The starting design is an 82-residue minibinder modelled against a DUF7455 domain-containing protein from Micrococcales.

Target sequence: MKKEGTVNDTQTTTLEADEANAPLSALDRCDSCGAQAYVRATMESGTLLFCAHHAAKHRDALQPLATVWHDETAKLAER

Starting binder: SPNMTLEELRADLIDSIKIALKMVELGSKVSREARQAAIRRYEELAVAVERGVARDGAKDPRLARRVEEMYRHLLRKIKKLQ

The two are predicted to dock like this:
């Protein structure tokens, strides 16, 4: 029997994240200013990363053309 | 500027990508003259990226890799304009 007990508690990953929906971390930097990115815009030709400010600035031009608009800016409201 | 910093190139690449994406979306509504001018401008940007990475890449290798990746993003769209 393959013994692979779940570590202590069930870790829930509701869906396998593909690259376009992978979580963002502090290592992900805004392509406009270098601050921490909270949005990833994915196009067939490539990706762009944005902080909340620059995501808002570029949204009207880019969101209609993106295949995925991955937005974690809600994390900024949680304090 | 003949010596654009990697940060300046990054900012310019965002705007260039936005313009290229819009031009591809508009297709034949874009004049041939405007399309050809954009292609020439993007080819000049390729030289600036190569120079900037060669000059400053070792000092900030993460930014240099990102600038090159963003240029490849633009290049894939430029090919659709031709």
């Amino acid at each position: 029997m393959k013994k692979e007990g779940t570590v202590n508690d069930t870790q829930t990953t509701t869906l396998e994240a593909d690259e376009a929906n992978a979580p963002l971390s502090a290592l992900d930097r805004c392509d406009s200013c270098g601050a921490q990115a909270y949005v990833r815009a994915t196009m067939e030709s490539g990706t762009l990363l944005f902080c909340a400010h620059h995501a808002a600035k570029h949204r009207d031009a880019l969101q209609p053309l993106a295949t995925v608009w991955h937005d974690e800016t809600a994390k900024l409201a949680e304090r | 500027s003949p010596n654009m910093t990697l940060e300046e190139l990054r900012a310019d690449l965002i705007d260039s990508i936005k313009i290229a994406l819009k031009m591809v979306e508009l297709g034949s509504k874009v004049s041939r003259e405007a399309r050809q001018a954009a292609i020439r401008r993007y080819e000049e940007l390729a030289v600036a990226v190569e120079r900037g990475v060669a000059r400053d890449g070792a000092k900030d290798p993460r930014l240099a890799r990102r600038v090159e990746e963003m240029y490849r993003h633009l290049l894939r769209k430029i090919k659709k304009l031709q």

The binder meets the target with its first and third helices. Along helix 1, R10 and I14 lie against target D31, while I14, I17, K18, L21 and E25 cover a largely nonpolar patch formed by target M43, L48, F50, H58, L62 and L65. On helix 3, R66 forms a salt bridge with target D31, and H73, R76 and K77 gather around the target loop bearing S45. All structures and effects described here are a model's predictions, plausible but untested by experiment.

## Round 1

Q: May I ask whether E25->R/R76->Y/K77->R reduces the binder's hold on the target?

A: Yes, the predicted hold is reduced. In the starting design, E25 rests on target L65, R76 hydrogen bonds to the backbone of target S45, and K77 touches that same serine. The variant cannot be placed reliably, and no single mutation can be blamed. The starting design remains the current lead.

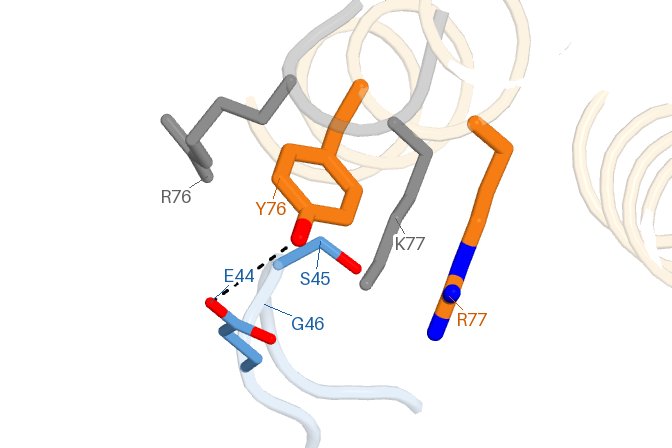
R76->Y/K77->R beside target E44, S45 and G46, with old side chains gray, new ones orange and target residues blue. Dashes in these pictures mark polar contacts in a single prediction; a bond that most other predictions lack is treated as absent in the text.

## Round 2

Q: How would you rate I17->Y/M70->H/H73->T as a change to binding?

A: Very harmful, the model predicts. Binder I17 and M70 both lie against target L48, and H73 hydrogen bonds to target S45. The variant has no dependable binding position and is dropped. More polar rings may suit the leucine poorly, or threonine may fall short of the serine, but these possibilities are not separated.

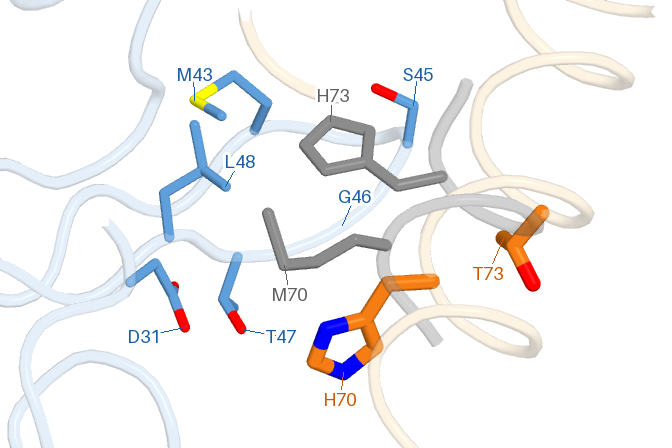
H73->T/M70->H overlaid on the earlier pose, near target D31, S45 and L48.

## Round 3

Q: Does K77->L leave the binder's affinity unchanged?

A: No, predicted affinity increases greatly. Leucine sits against target S45 just as lysine does, while binder I14 loses its contact with target S32, so the contacts alone do not explain the gain. Perhaps leucine covers the loop without the cost of drawing a charge away from water. This variant becomes the current lead.

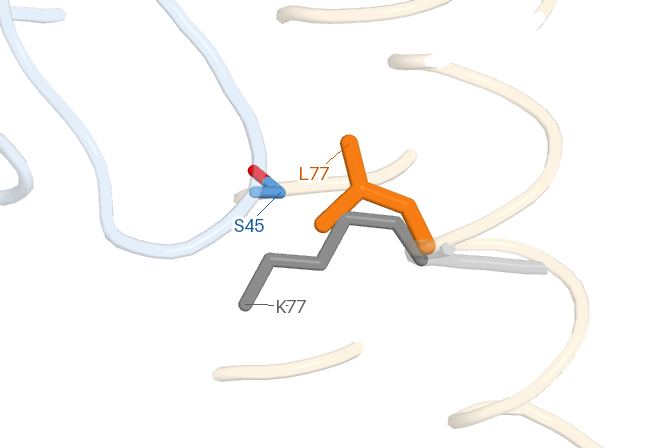
K77->L beside target S45.

## Round 4

Q: What is the impact of R76->L on binding strength?

A: Predicted binding strength is about the same. Leucine gives up arginine's hydrogen bond to the backbone of target S45 but still touches that residue. This suggests the bond is dispensable, at least when a nonpolar side chain takes over. The current lead keeps R76.

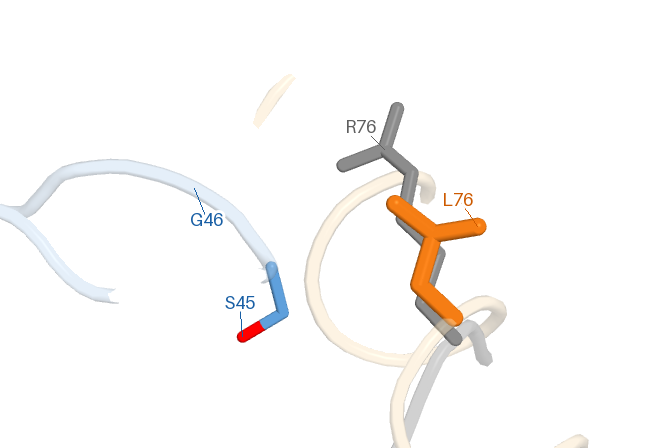
R76->L beside target S45 and G46.

## Round 5

Q: Weaker or stronger: the binder with I14->K/I17->L/R62->K?

A: Much weaker, as modelled. In the current lead, I14 touches target D31, L48 and F50, I17 meets target L48, and R62 on helix 3 only grazes target L27. No reliable complex emerges, and the mutations are discarded. A lysine charge beside the nonpolar patch is one possible cause, though it is not tested alone.

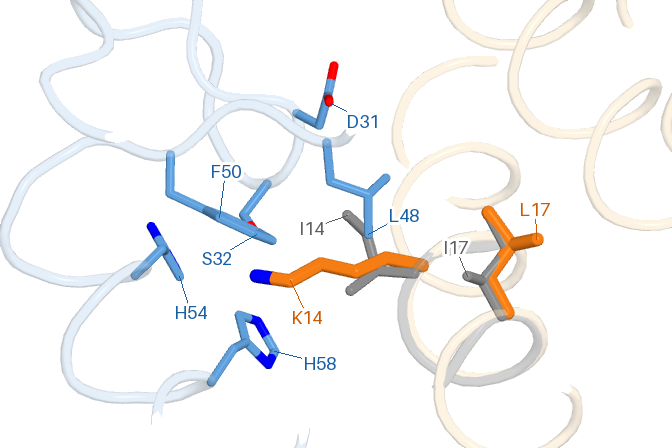
I14->K/I17->L overlaid on the earlier pose, near target D31, L48 and F50.

## Round 6

Q: If you don't mind my asking, does R66->L loosen the binder's hold?

A: Yes, the predicted hold is far looser. Binder R66 pairs its positive charge with target D31 and hydrogen bonds to the backbone of target T47. A leucine side chain can do neither, which probably explains why the variant's placement becomes uncertain. R66 stays.

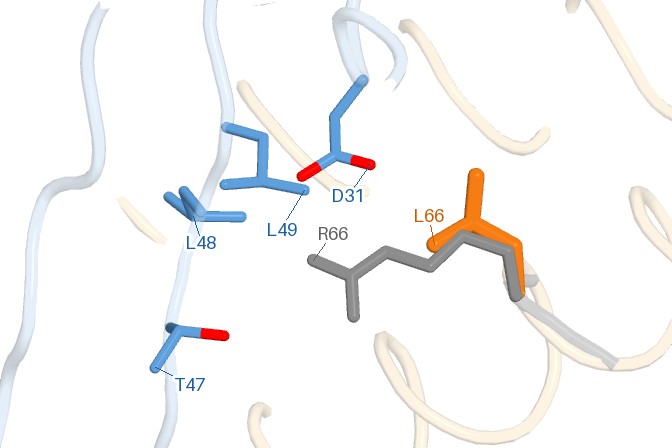
R66->L overlaid on the earlier pose, near target D31 and T47.

## Round 7

Q: How does H73->K rate as a modification?

A: Strongly harmful to predicted binding. The ring of binder H73 lies along target S45, G46 and T47 while hydrogen bonding to the serine. Lysine can also donate hydrogen bonds, but its flexible, charged chain may be a poor substitute for a compact ring. The model cannot settle this variant on the target, and H73 is kept.

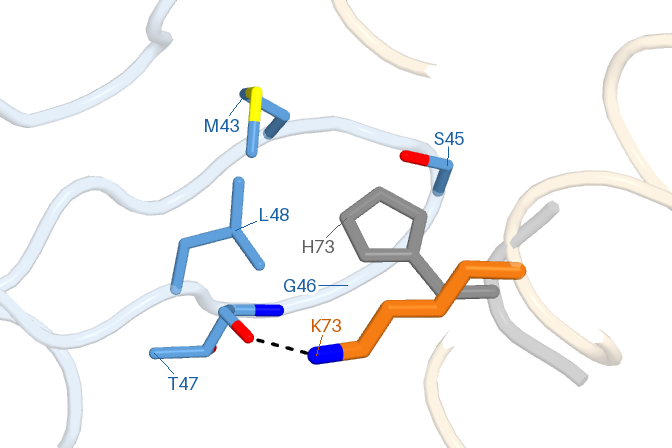
H73->K beside target S45, G46 and T47.

## Round 8

Q: Does I14->A leave affinity where it is?

A: No, predicted affinity increases. Alanine keeps the contact with target D31 but gives up isoleucine's contacts with target L48 and F50. Meanwhile, binder R66 gains a further hydrogen bond to target T47 and comes to rest on target L49. A smaller side chain on helix 1 may let helix 3 seat more closely. The current lead now carries A14 and L77.

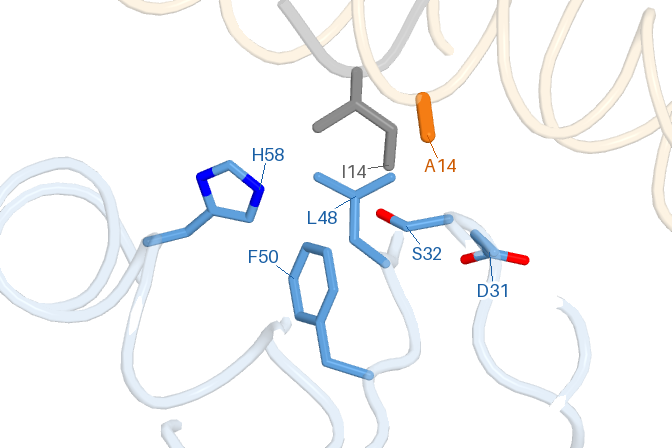
I14->A beside target D31, L48 and F50.

## Round 9

Q: What impact does A11->T/E25->R/R66->Q have on binding strength?

A: Computed binding strength falls sharply. Beforehand, binder A11 merely brushes target D31 and S32, E25 touches target L65, and R66 links target D31 and T47. Neutral glutamine cannot form the salt bridge, making it a natural suspect, but the other mutations may contribute and the variant's contacts are uncertain. None is carried forward.

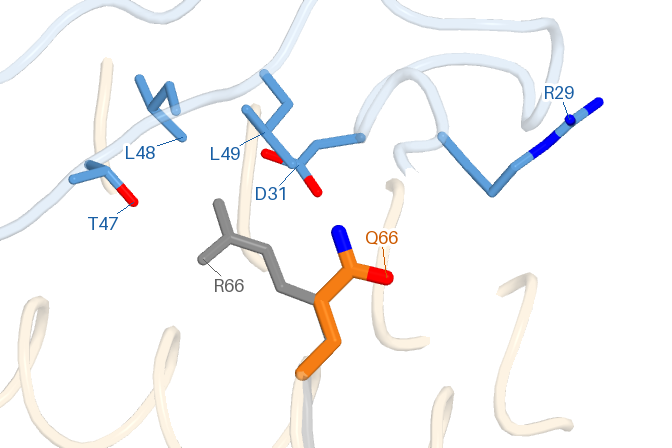
R66->Q overlaid on the earlier pose, near target D31, T47 and L49.

## Round 10

Q: Weaker or stronger: the binder with R76->Q?

A: Far weaker, by prediction, with no trustworthy placement. Losing arginine's hydrogen bond to the backbone of target S45 is an incomplete explanation, since leucine loses it harmlessly in round 4, albeit before A14 is introduced. The contacts do not account for the difference. R76 remains.

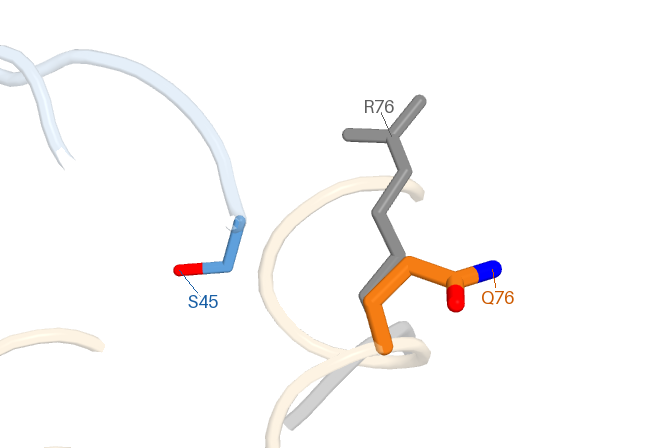
R76->Q overlaid on the earlier pose, near target S45.

## Round 11

Q: May I ask whether A14->S/I17->V/H73->N reduces the hold on the target?

A: Yes, the modelled hold is greatly reduced. Serine adds a hydroxyl where A14 meets target D31, valine shortens the side chain reaching target L48, and asparagine removes the ring lying along target S45 to T47. Any of these could matter, and there is no reliable structure to decide among them. The current lead is unchanged.

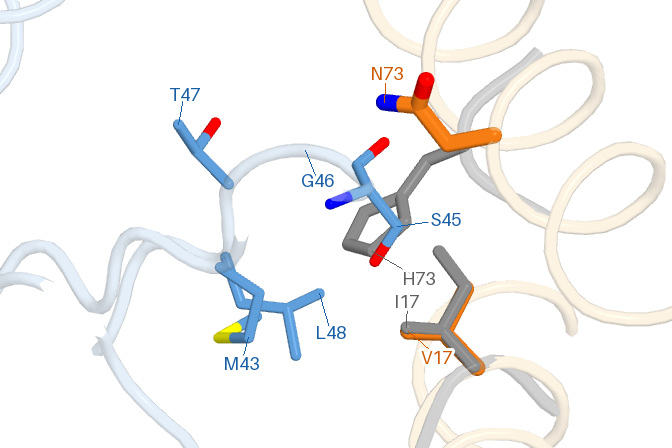
H73->N/I17->V overlaid on the earlier pose, near target S45, T47 and L48.

## Round 12

Q: How would you rate H73->F for binding?

A: Very harmful, according to the prediction. In the current lead, H73 hydrogen bonds to target S45 and to the backbone of target T47. Phenylalanine keeps a flat ring but is larger and lacks the nitrogens that make those bonds. The variant finds no convincing fit and is set aside, suggesting that a ring alone is insufficient.

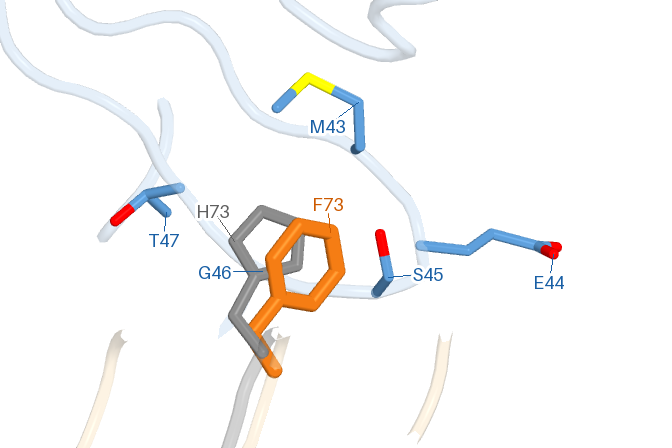
H73->F overlaid on the earlier pose, near target S45, G46 and T47.

## Round 13

Q: With A14 now in the binder, does R66->L leave affinity intact?

A: No, predicted affinity drops steeply. By now R66 adds a contact with target L49 to its bonds with target D31 and T47. Leucine could offer nonpolar packing, but that apparently cannot replace the polar interactions. The complex is again uncertain, and arginine is retained.

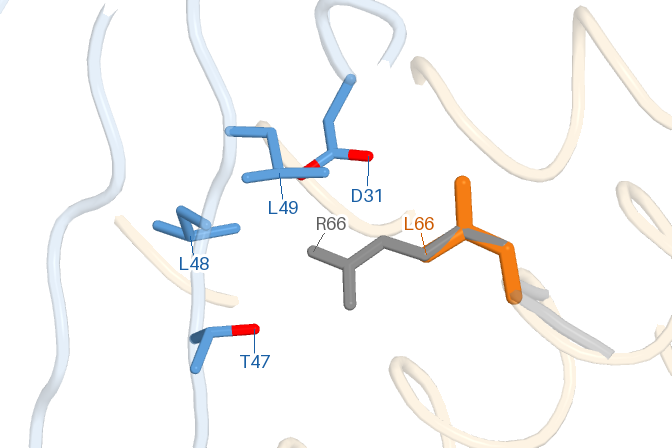
R66->L overlaid on the earlier pose, near target D31, T47 and L49.

## Round 14

Q: What does R66->P do to binding strength?

A: Predicted strength decreases greatly. Proline removes the groups that bond to target D31 and T47. It also lacks the backbone amide hydrogen that helices rely on, so it may distort helix 3. The variant has no well-defined place on the target and is not kept.

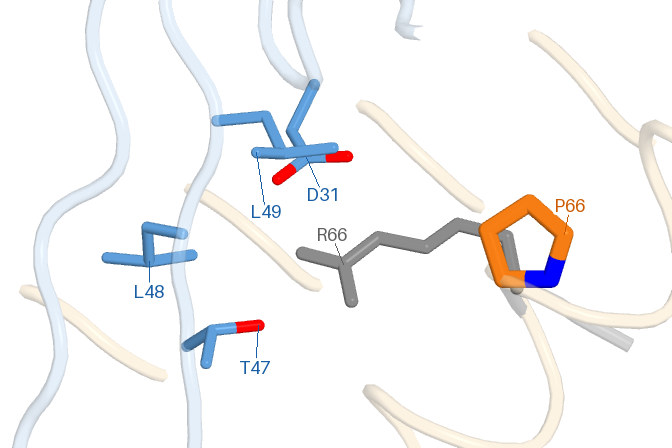
R66->P overlaid on the earlier pose, near target D31, T47 and L49.

## Round 15

Q: Weaker or stronger: the binder with R10->G?

A: Much weaker, as computed. In the current lead, R10 on helix 1 lies against target D31. Glycine removes both that contact and a positive charge near the aspartate, and it tends to destabilize helices. Any of these might explain why the binder can no longer be placed with confidence. R10 stays.

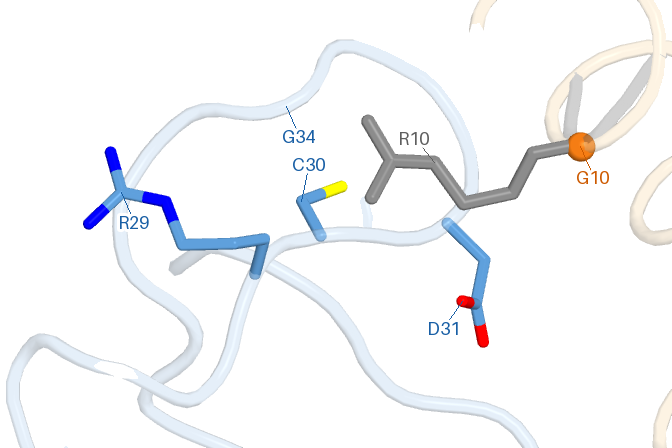
R10->G overlaid on the earlier pose, near target R29, C30, D31 and G34.

## Round 16

Q: If I may ask, does L77->Y weaken the binder's hold?

A: Yes, the predicted hold is far weaker. Binder L77 rests against target S45, whereas the tyrosine variant yields no dependable arrangement. Its large, rigid ring may be hard to accommodate beside this loop. The current lead keeps leucine.

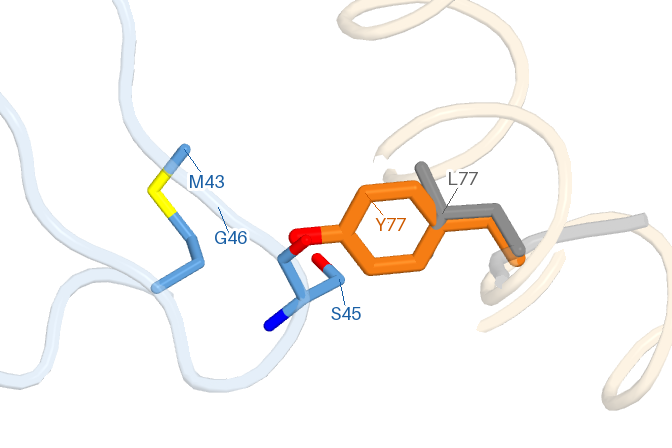
L77->Y overlaid on the earlier pose, near target M43, S45 and G46.

## Round 17

Q: How does R66->H rate as a modification?

A: Severely harmful to modelled binding. Histidine is shorter than arginine and mostly uncharged at neutral pH, so it probably cannot pair with target D31 while also reaching target T47. Like the other replacements here, it leaves the complex unresolved and is dropped.

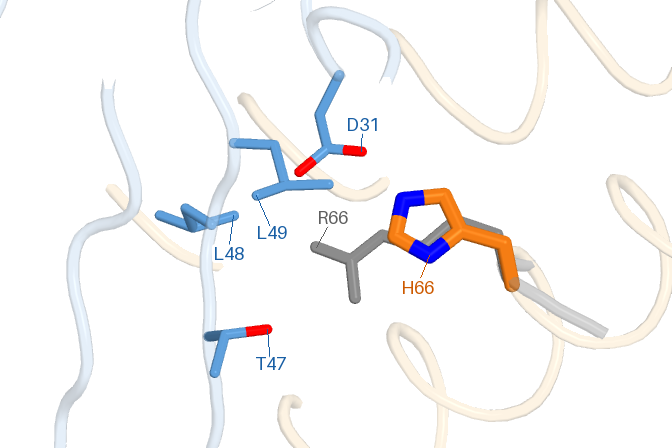
R66->H overlaid on the earlier pose, near target D31, T47 and L49.

## Round 18

Q: Does K18->I/K22->I/E25->A leave affinity unchanged?

A: No, predicted affinity increases. On helix 1, K18 touches only target H58, whereas I18 also reaches target F50 and L62. Binder K22 has no steady partner, while I22 lightly brushes target A61 and L65. Binder A25 preserves glutamate's contact with target L65. Trading charged side chains for nonpolar ones plausibly suits this hydrophobic surface, although no single mutation can be credited. All three join the current lead.

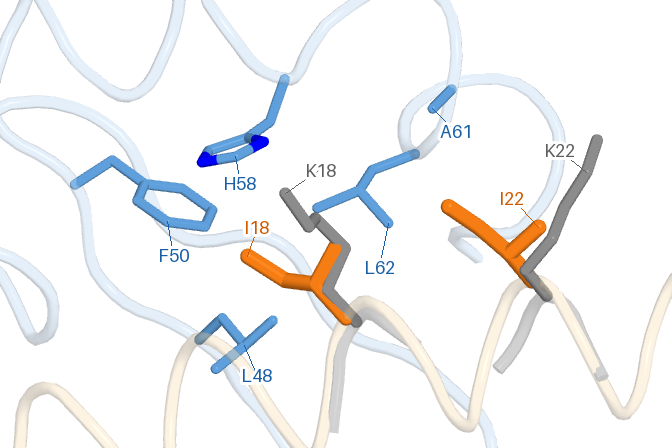
K18->I/K22->I beside target F50, H58, A61 and L62.

## What the target wants

The best design overall carries I14->A/K18->I/K22->I/E25->A/K77->L. It is predicted to bind far better than the starting design, with a confidently modelled interface.

Final binder: SPNMTLEELRADLADSIIIALIMVALGSKVSREARQAAIRRYEELAVAVERGVARDGAKDPRLARRVEEMYRHLLRLIKKLQ

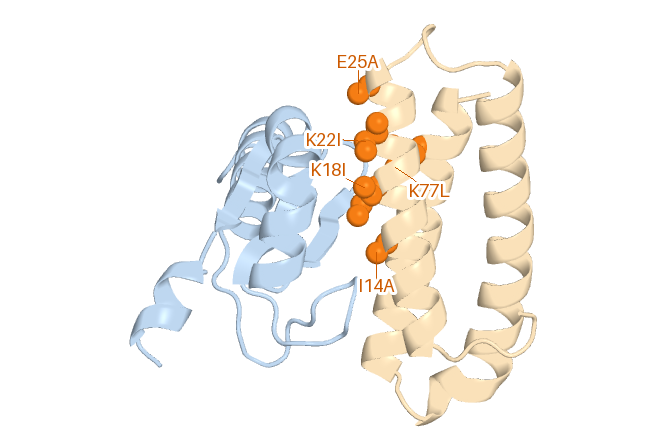
The whole final complex, with the target pale blue, the binder pale orange and side chains that differ from the start as orange spheres.

The predictions favor specific polar anchors on helix 3. Binder position 66 calls for arginine, which forms a salt bridge with target D31 and hydrogen bonds to target T47. Position 73 calls for histidine, which lies along and bonds to the stretch from target S45 to T47. Every replacement tried at either position fares far worse. Beside target S45, leucine is favored at binder position 77, and arginine or leucine serves at 76. In the final model, binder R62 also touches target L27, and binder K80 forms a salt bridge with target E44, though neither is tested alone.

On helix 1, the predictions favor R10 and a small alanine at position 14, which join M70 of helix 3 against target D31. Beyond them, nonpolar I17, I18, L21 and A25 cover the target patch of M43, L48, F50, H58, L62 and L65, although the evidence for these binder residues comes only from contacts and grouped mutations. The changes to avoid in the binder, as modelled, are glycine at 10, glutamine at 76, lysine or tyrosine at 77, and the loss of R66 or H73.